# Substitutions in an antibody Fv against a bacterial PIN domain-containing protein

The target is a bacterial PIN domain-containing protein: MKALVDTNIIIDALTGREPFREAAEEIFMLAANQIEDLYITASSAIDIYYLIRKHLHDSEQAKNAISKLFELFYILDVTSEDCRQALLLDIKDYEDAVISCCASCNQMDYIVTRNIKDYNESKIKAVLPDEFIKFVSGEE

The starting Fv, with its heavy chain (HC) and light chain (LC) each numbered sequentially: VH: EVTLKESGPALVKPTQTLTLTCTFSGFPFVNPFVALGWIRQPPGKALEWLANIDFTDDKQYNPSLKNRLTISKDTSKNQVVLTMTNMDPVDTATYYCARLFIDVIIVWGQGTMVTVSS VL: DIQMTQSPSSLSASVGDRVTITCLASEDISDSLAWYQQKPGKAPKLLIYAADDLESGVPSRFSGSGSGTDYTLTISSLQPEDFATYYCQQYNRYPTTFGGGTKVEIK

Co-folded model of the target and the binder:
């Protein structure tokens, strides 16, 4: 099973943001134990680096943290075609539309996100982190 | 709830090797921004950082003590272990296990007092 | 190594006083500074990180300021539970280093 993890889920786990922290950390555990194939987009990696840099004032520490993130998640390329196709989706946030296109092009089974309604028009099913964890636990 | 519990000897003789174990719970040790580490505090003196380890086994040591320190982990037991060789009376201190977030210490263990004397 | 010079080493104050503690770094640490409170026989507790960001659950009477090499912890109205020793920490470069501490005592 292949799932693309939304940037916000990654941020929730990395920063410990309540009330979302526990579910996001469980997603990291699934990746670390290789229970499921979990993915982020290359564009998400850039967004995560930017948000980390607001916390860290040392670019080498931020790069090291991103490098370690790549040990947990597979990275999907974001292509010019993803960006073009995203303009055709009726998805409010363009960045979410690009993520949806990237997920579809790479044959993801799910998008894991806190904001299911942001992906209403996505070809790929959006699921909450808690729902995804329950689904995976029942299949173990 | 995040917990860190130090264990090890309260008394060590000069030249002996100190081994301290930190048992942690309440969080998965897989966050790239999180490290587990050791800090010590001699009685009435400032804190001194010793070593960090993260889930990828990336290790950092205080350069002034690098030849004496070894940090390791056993994730199956939720443990981080510090070994410090050639103990001397000046190494008498409280030793803290710590959980760091981007090198900031956000959770401290209660600490364990280690006295080095004959 | 980055040296952290903390002043004063001790101070006496009354409940309700405004208390200011300073921390000087031997080089620019780019706001990578934390403040800790330690009570006797206890482990330190994080108060402030990134020079001015208050840790969750820490009272708003605590604040941090400064930039570059000069940093300040302020307690706007000292409470009985604030009598403790305070430490700064730079985490800009390894080895991470701490100030010598400031003991805040009851007057």
């Amino acid at each position: 099973m292949k799932a693309l993890v939304d940037t916000n889920i990654i941020i929730d786990a990395l920063t410990g943001r309540e009330p979302f922290r526990e579910a996001a950390e469980e997603i990291f555990m699934l990746a670390a134990n290789q229970i499921e194939d979990l993915y982020i987009t290359a564009s998400s990696a850039i967004d995560i680096y930017y948000l980390i840099r607001k916390h860290l004032h040392d670019s080498e520490q931020a790069k090291n943290a991103i490098s370690k993130l790549f040990e947990l998640f597979y990275i999907l390329d974001v292509t010019s075609e993803d960006c073009r196709q995203a303009l055709l989706l009726d998805i409010k946030d363009y960045e979410d539309a690009v993520i949806s296109c990237c997920a579809s092009c790479n044959q993801m089974d799910y998008i894991v996100t806190r904001n299911i309604k942001d992906y209403n028009e996505s070809k790929i099913k959006a699921v909450l982190p808690d729902e995804f964890i329950k689904f995976v636990s029942g299949e173990e | 709830e995040v917990t860190l519990k130090e264990s090890g000897p309260a008394l060590v003789k000069p030249t002996q090797t100190l081994t301290l174990t930190c048992t942690f719970s309440g969080f998965p040790f897989v966050n790239p921004f999180v490290a587990l580490g050791w800090i010590r505090q001699p009685p009435g003196k400032a804190l001194e950082w010793l070593a960090n380890i993260d889930f990828t086994d990336d290790k950092q040591y205080n350069p002034s003590l690098k030849n004496r320190l070894t940090i390791s982990k056993d994730t199956s037991k939720n443990q981080v272990v510090l070994t410090m060789t050639n103990m001397d009376p000046v190494d008498t201190a409280t030793y803290y296990c710590a959980r760091l977030f981007i090198d900031v210490i956000i959770v401290w263990g209660q600490g364990t007092m280690v006295t080095v004397s004959s | 190594d980055i040296q952290m010079t903390q002043s004063p080493s001790s101070l006496s104050a009354s409940v309700g006083d405004r208390v200011t503690i300073t921390c000087l770094a031997s080089e620019d640490i780019s706001d990578s500074l934390a403040w800790y409170q330690q009570k006797p026989g206890k482990a330190p507790k994080l108060l402030i990180y990134a020079a001015d960001d208050l840790e969750s659950g820490v009272p708003s009477r605590f604040s941090g300021s400064g930039s570059g090499t000069d940093y300040t912890l302020t307690i706007s109205s000292l409470q009985p539970e604030d009598f403790a020793t305070y430490y700064c920490q730079q985490y800009n470069r390894y080895p991470t280093t701490f100030g010598g501490g400031t003991k805040v005592e009851i007057k």

All structures and binding outcomes here are computed, and none has been checked by experiment.

## Step 1: HC Asn31Val

The HC Asn31Val form of the binder is predicted to grip the target less tightly than the starting design. In CDR-H1, Asn31 hydrogen-bonds to the backbone of target Ala13 and Leu14 and rests against Leu14. Valine has no side-chain group that can make such bonds, which probably explains the loss, although the variant's pose is too uncertain to read contacts from. The starting sequence remains the working design.

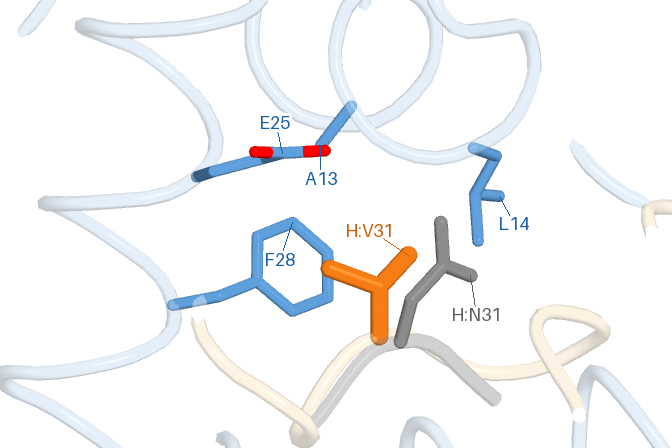
HC Asn31Val, with the old side chain in gray, the new one in orange, and target Ala13, Leu14, Glu25 and Phe28 in blue. These views use one predicted model apiece and draw its polar contacts as dashes; the text counts only contacts that most of the models share.

## Step 2: HC Pro28Leu

Compared with the working design, the binder carrying HC Pro28Leu shows a gain in predicted affinity. Proline at this CDR-H1 position lies against Glu25 and Met29 on a target helix. Leucine keeps both, reaches target Glu26 and adds a backbone hydrogen bond to Glu25. That makes chemical sense, since leucine is longer and has the backbone NH that proline lacks.

Nearby, the backbone of HC Gly26 gains a hydrogen bond to target Arg21. These gains apparently outweigh the lost contacts of HC Val30 with target Ala32, and of HC Thr56 and Asp58 with target Lys68. Leu28 is carried forward.

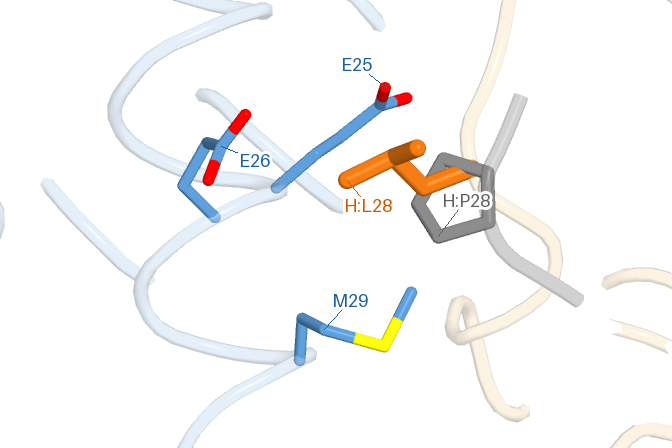
HC Pro28Leu beside target Glu25, Glu26 and Met29.

## Step 3: HC Leu28Pro + LC Arg93Tyr

For this binder, HC Leu28Pro + LC Arg93Tyr is predicted to hinder binding. Restoring proline gives up the target Glu26 contact and the backbone bonds to target Glu25 and Arg21. Among other shifts, HC Asn31 trades its hold on target Leu14 for a hydrogen bond to Glu25. In CDR-L3, Arg93 has no consistent partner on the target, and tyrosine only grazes target Gln61.

Step 2 tests position 28 alone, so proline is the likely cause, while tyrosine's own effect is unresolved. Neither substitution is kept.

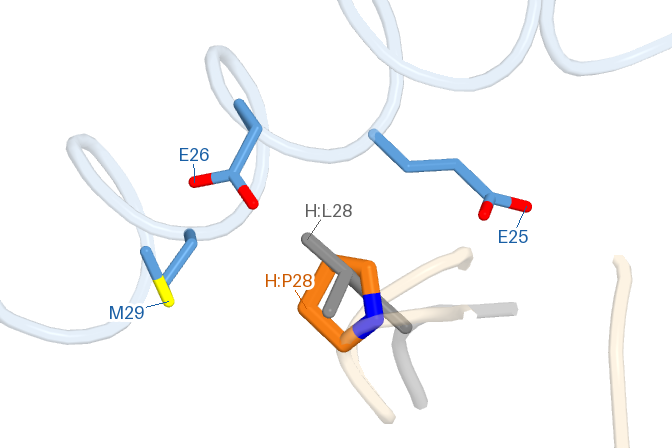
HC Leu28Pro with target Glu25, Glu26 and Met29.

## Step 4: LC Asp31Gly + LC Ser32Asn

The computed call on LC Asp31Gly + LC Ser32Asn is better binding. Both positions are in CDR-L1, facing a target loop. Position 31 just brushes target His57, whether aspartate or glycine. Ser32 only skims target Leu56, Asp58 and Gln61, whereas the longer asparagine settles against Leu56 and His57 and hydrogen-bonds to the His57 backbone.

LC Tyr91 also gains a bond to the target His55 backbone and contact with Leu56, and HC Asp58 recovers its salt bridge to target Lys68. The contacts point toward Asn32, but glycine could help the CDR adjust, so the credit stays with the pair. Both join the working design.

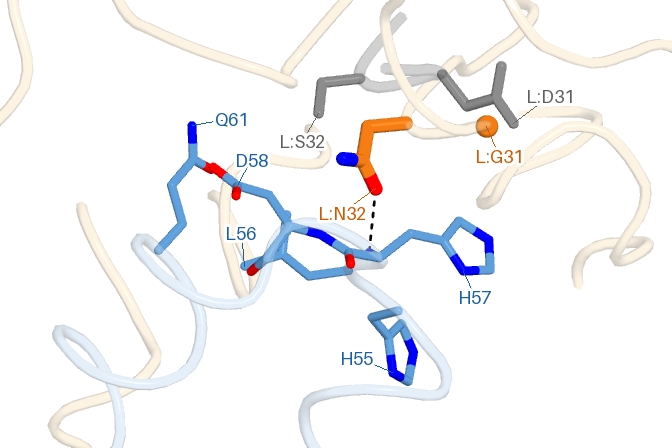
LC Asp31Gly + LC Ser32Asn near target His55, Leu56, His57, Asp58 and Gln61.

## Step 5: HC Asp54Gly

Were the binder to take on HC Asp54Gly, the expected result would be little or no change in binding. Asp54 in CDR-H2 forms a salt bridge with target Lys68, and glycine offers no lasting contact in its place. HC Asp58 pairs with the same lysine, which may make this bridge dispensable. The working design keeps Asp54.

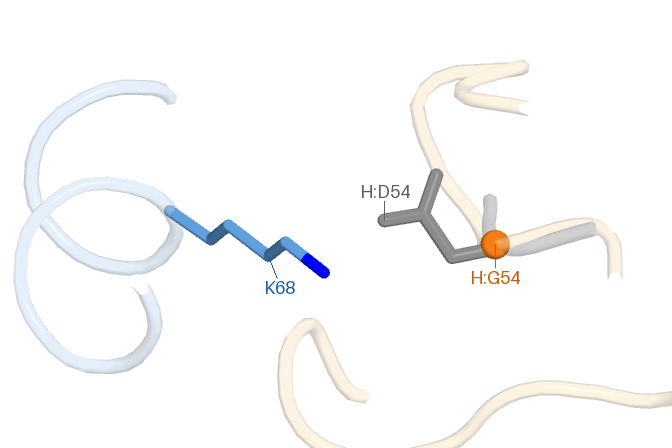
HC Asp54Gly and target Lys68.

## Step 6: HC Phe33Val

The HC Phe33Val form holds the target less tightly in the prediction. From CDR-H1, Phe33 reaches a hydrophobic patch made of target Leu14, Ile48, Ile52 and Ala65. Valine touches only Leu14 and Ile52, suggesting it is too small to fill the space. HC Thr56 and Asp58 gain some packing, but HC Val30, HC Ile102 and LC Tyr49 all lose some. Phe33 stays.

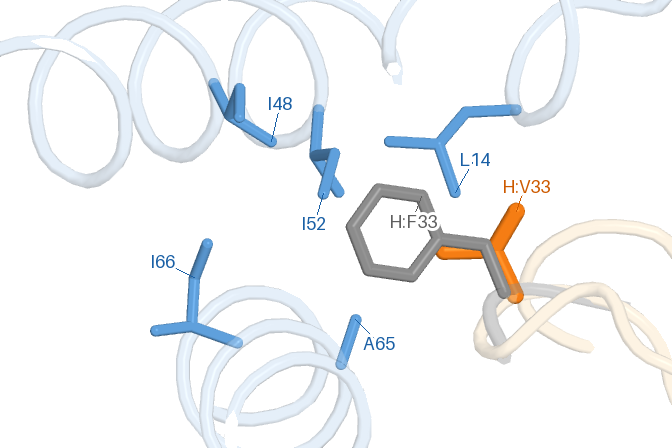
HC Phe33Val among target Leu14, Ile48, Ile52, Ala65 and Ile66.

## Step 7: HC Phe101Tyr

Next to the working design, the binder carrying HC Phe101Tyr shows essentially unchanged predicted affinity. Phe101 in CDR-H3 leans on target His55. Tyrosine keeps that contact, adds packing against target Leu14 and hydrogen-bonds to its backbone. The new bond may only repay the cost of taking the hydroxyl out of water. The substitution is not adopted.

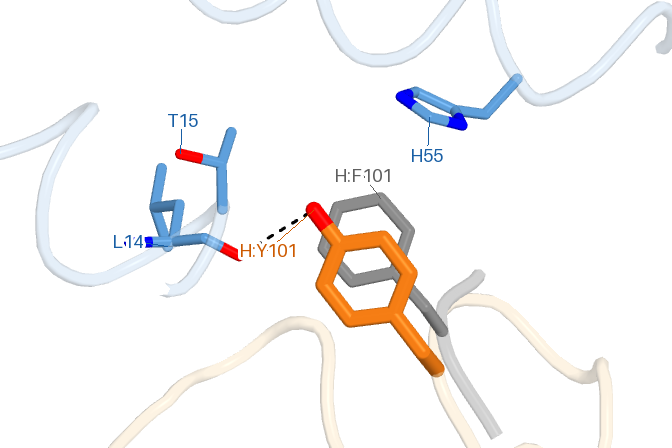
HC Phe101Tyr with target Leu14, Thr15 and His55.

## Step 8: HC Gly26Asp

In this binder, HC Gly26Asp hinders modelled binding. Either residue at this CDR-H1 position makes a backbone hydrogen bond to target Arg21, so the contacts do not explain the drop. One possibility is that the loop prefers a backbone shape that glycine adopts more easily. Gly26 is retained.

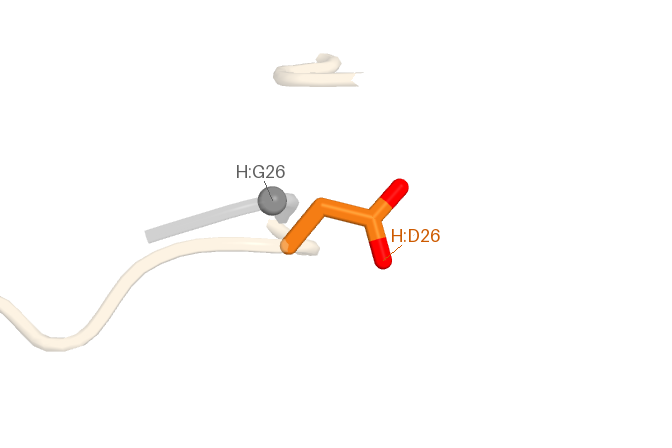
HC Gly26Asp, with no target residue close enough to be drawn.

## Step 9: HC Ile102Leu

For HC Ile102Leu, the prediction comes out as better binding. Both side chains at this CDR-H3 position sit against target Ile52, His55 and Leu56, so no new partner accounts for the gain. Leucine is the same size but branches farther from the backbone, which may let it fit that surface more comfortably. Leu102 enters the working design.

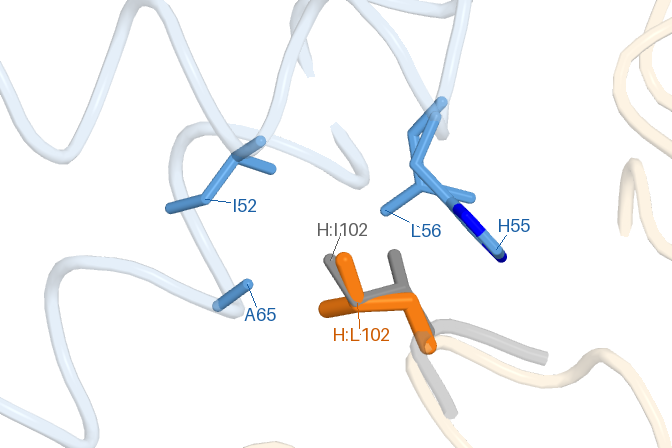
HC Ile102Leu beside target Ile52, His55, Leu56 and Ala65.

## Step 10: HC Phe33Thr

If the binder took on HC Phe33Thr, the predicted result would be a large loss of binding. Like valine, threonine keeps target Leu14 and Ile52 but loses Ile48 and Ala65. It adds a hydrogen bond to the Leu14 backbone, while elsewhere LC Tyr91 loses its bond to target His55.

Both small replacements fare worse than phenylalanine, so bulk seems to matter here. Placing a hydroxyl in hydrophobic surroundings may cost threonine still more. Phe33 again stays.

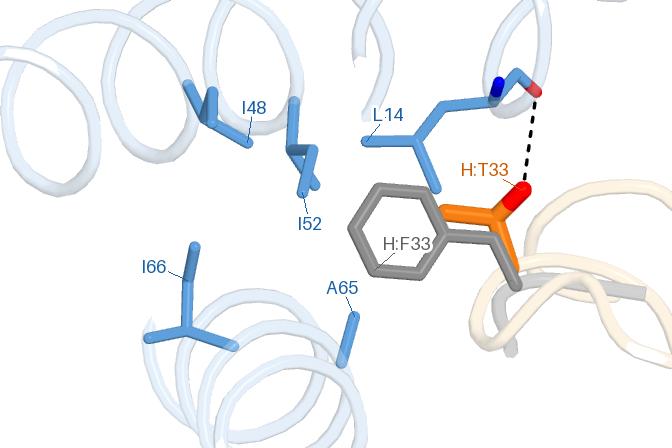
HC Phe33Thr among target Leu14, Ile48, Ile52, Ala65 and Ile66.

## Step 11: LC Asn92His

The LC Asn92His form is expected to grip the target about as tightly as the working design. This CDR-L3 position hydrogen-bonds to target Gln61 through its own backbone, and histidine does the same, which is presumably why the swap matters so little. Asn92 is left in place.

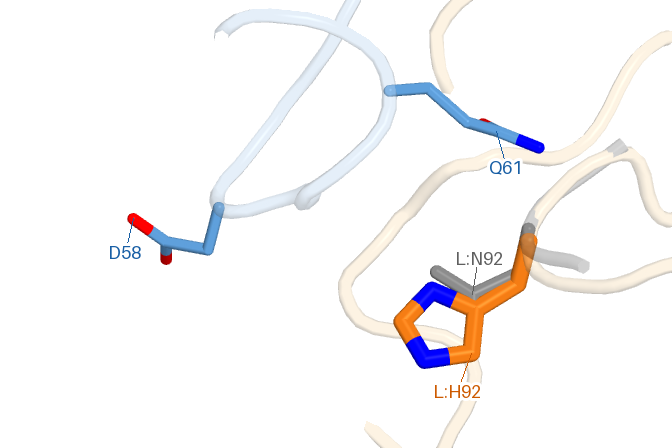
LC Asn92His near target Asp58 and Gln61.

## Step 12: LC Tyr91Gln

Against the working design, the binder with LC Tyr91Gln shows no real change in computed affinity. Tyr91 in CDR-L3 contacts target Leu56 and bonds to the target His55 backbone. Glutamine loses both interactions but keeps the bond from its own backbone to target Gln61. The tyrosine side chain therefore seems to contribute less than its contacts suggest. With nothing gained, Tyr91 remains.

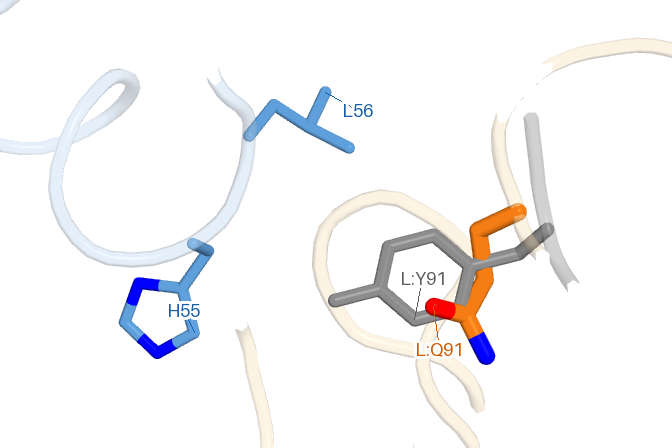
LC Tyr91Gln with target His55 and Leu56.

## Step 13: HC Phe101Leu

For this binder, HC Phe101Leu is predicted to help binding. In the current working design, Phe101 lies against target Leu14 and His55, whereas leucine meets Leu14 and Thr15. Its neighbors shift too: HC Phe33 gains target Ile10 and Ala13, and HC Thr56 hydrogen-bonds to target Lys68, while HC Asn31 and Pro32 let go of Leu14.

Since tyrosine here is neutral, a smaller, nonaromatic side chain may be what allows the loops to seat better. Leu101 is carried forward.

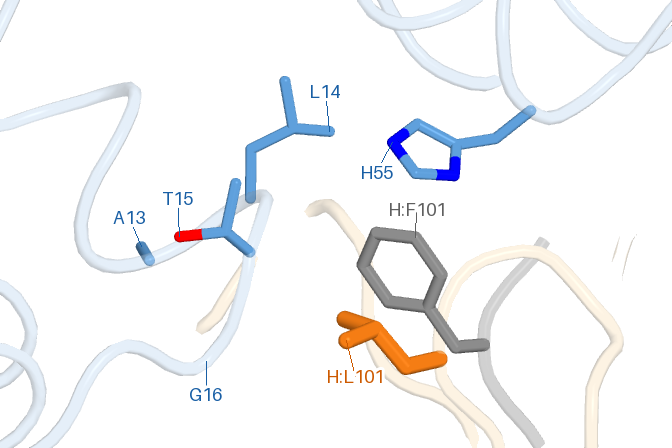
HC Phe101Leu beside target Ala13, Leu14, Thr15, Gly16 and His55.

## Step 14: HC Pro32Gln

The computed call on HC Pro32Gln is far worse binding. Pro32 in CDR-H1 nestles among target Phe28, Lys68, Leu69 and Leu72. The glutamine variant cannot be placed reliably, so its contacts are unknown. A flexible polar residue plausibly suits this largely hydrophobic site poorly, and removing proline may also loosen the loop that presents HC Phe33. Pro32 is kept.

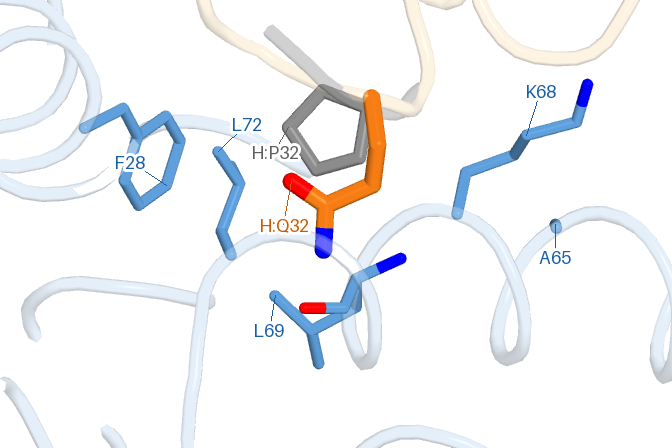
HC Pro32Gln laid onto the earlier design's pose, with target Phe28, Ala65, Lys68, Leu69 and Leu72.

## The resulting design

The best design overall carries HC Pro28Leu + HC Phe101Leu + HC Ile102Leu + LC Asp31Gly + LC Ser32Asn. It is predicted to bind far better than the start, and its interface is modelled with confidence.

Its sequence: VH: EVTLKESGPALVKPTQTLTLTCTFSGFLFVNPFVALGWIRQPPGKALEWLANIDFTDDKQYNPSLKNRLTISKDTSKNQVVLTMTNMDPVDTATYYCARLLLDVIIVWGQGTMVTVSS VL: DIQMTQSPSSLSASVGDRVTITCLASEDISGNLAWYQQKPGKAPKLLIYAADDLESGVPSRFSGSGSGTDYTLTISSLQPEDFATYYCQQYNRYPTTFGGGTKVEIK

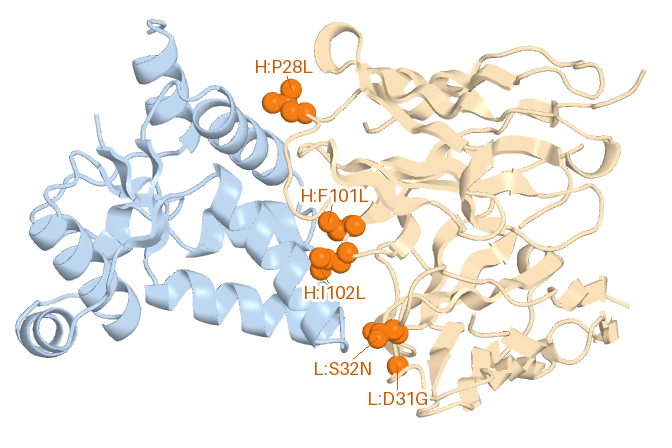
The whole final complex, with the target in pale blue, the binder in pale orange and the side chains that differ from the start as orange spheres.

## What this target wants from a binder

The predictions favor a hydrophobic core built on CDR-H1: proline at HC 32 against target Phe28, Leu69 and Leu72, and a large nonpolar ring at HC 33 against target Leu14 and Ile52. Around that core they favor leucine at HC 28, 101 and 102, facing target Met29, Leu14 and Leu56, respectively.

Polar contacts look most useful where asparagine meets the target backbone, at HC 31 and at LC 32, the latter tested only alongside LC Gly31. HC 54, LC 91 and LC 92 each tolerate the replacement tried.

The changes to avoid, on these predictions, are small side chains at HC 33, glutamine at HC 32, valine at HC 31, proline at HC 28 and aspartate at HC 26. An extra hydrogen bond is not enough by itself, as HC Tyr101 and HC Thr33 suggest, so the predictions favor getting the nonpolar fit in place first.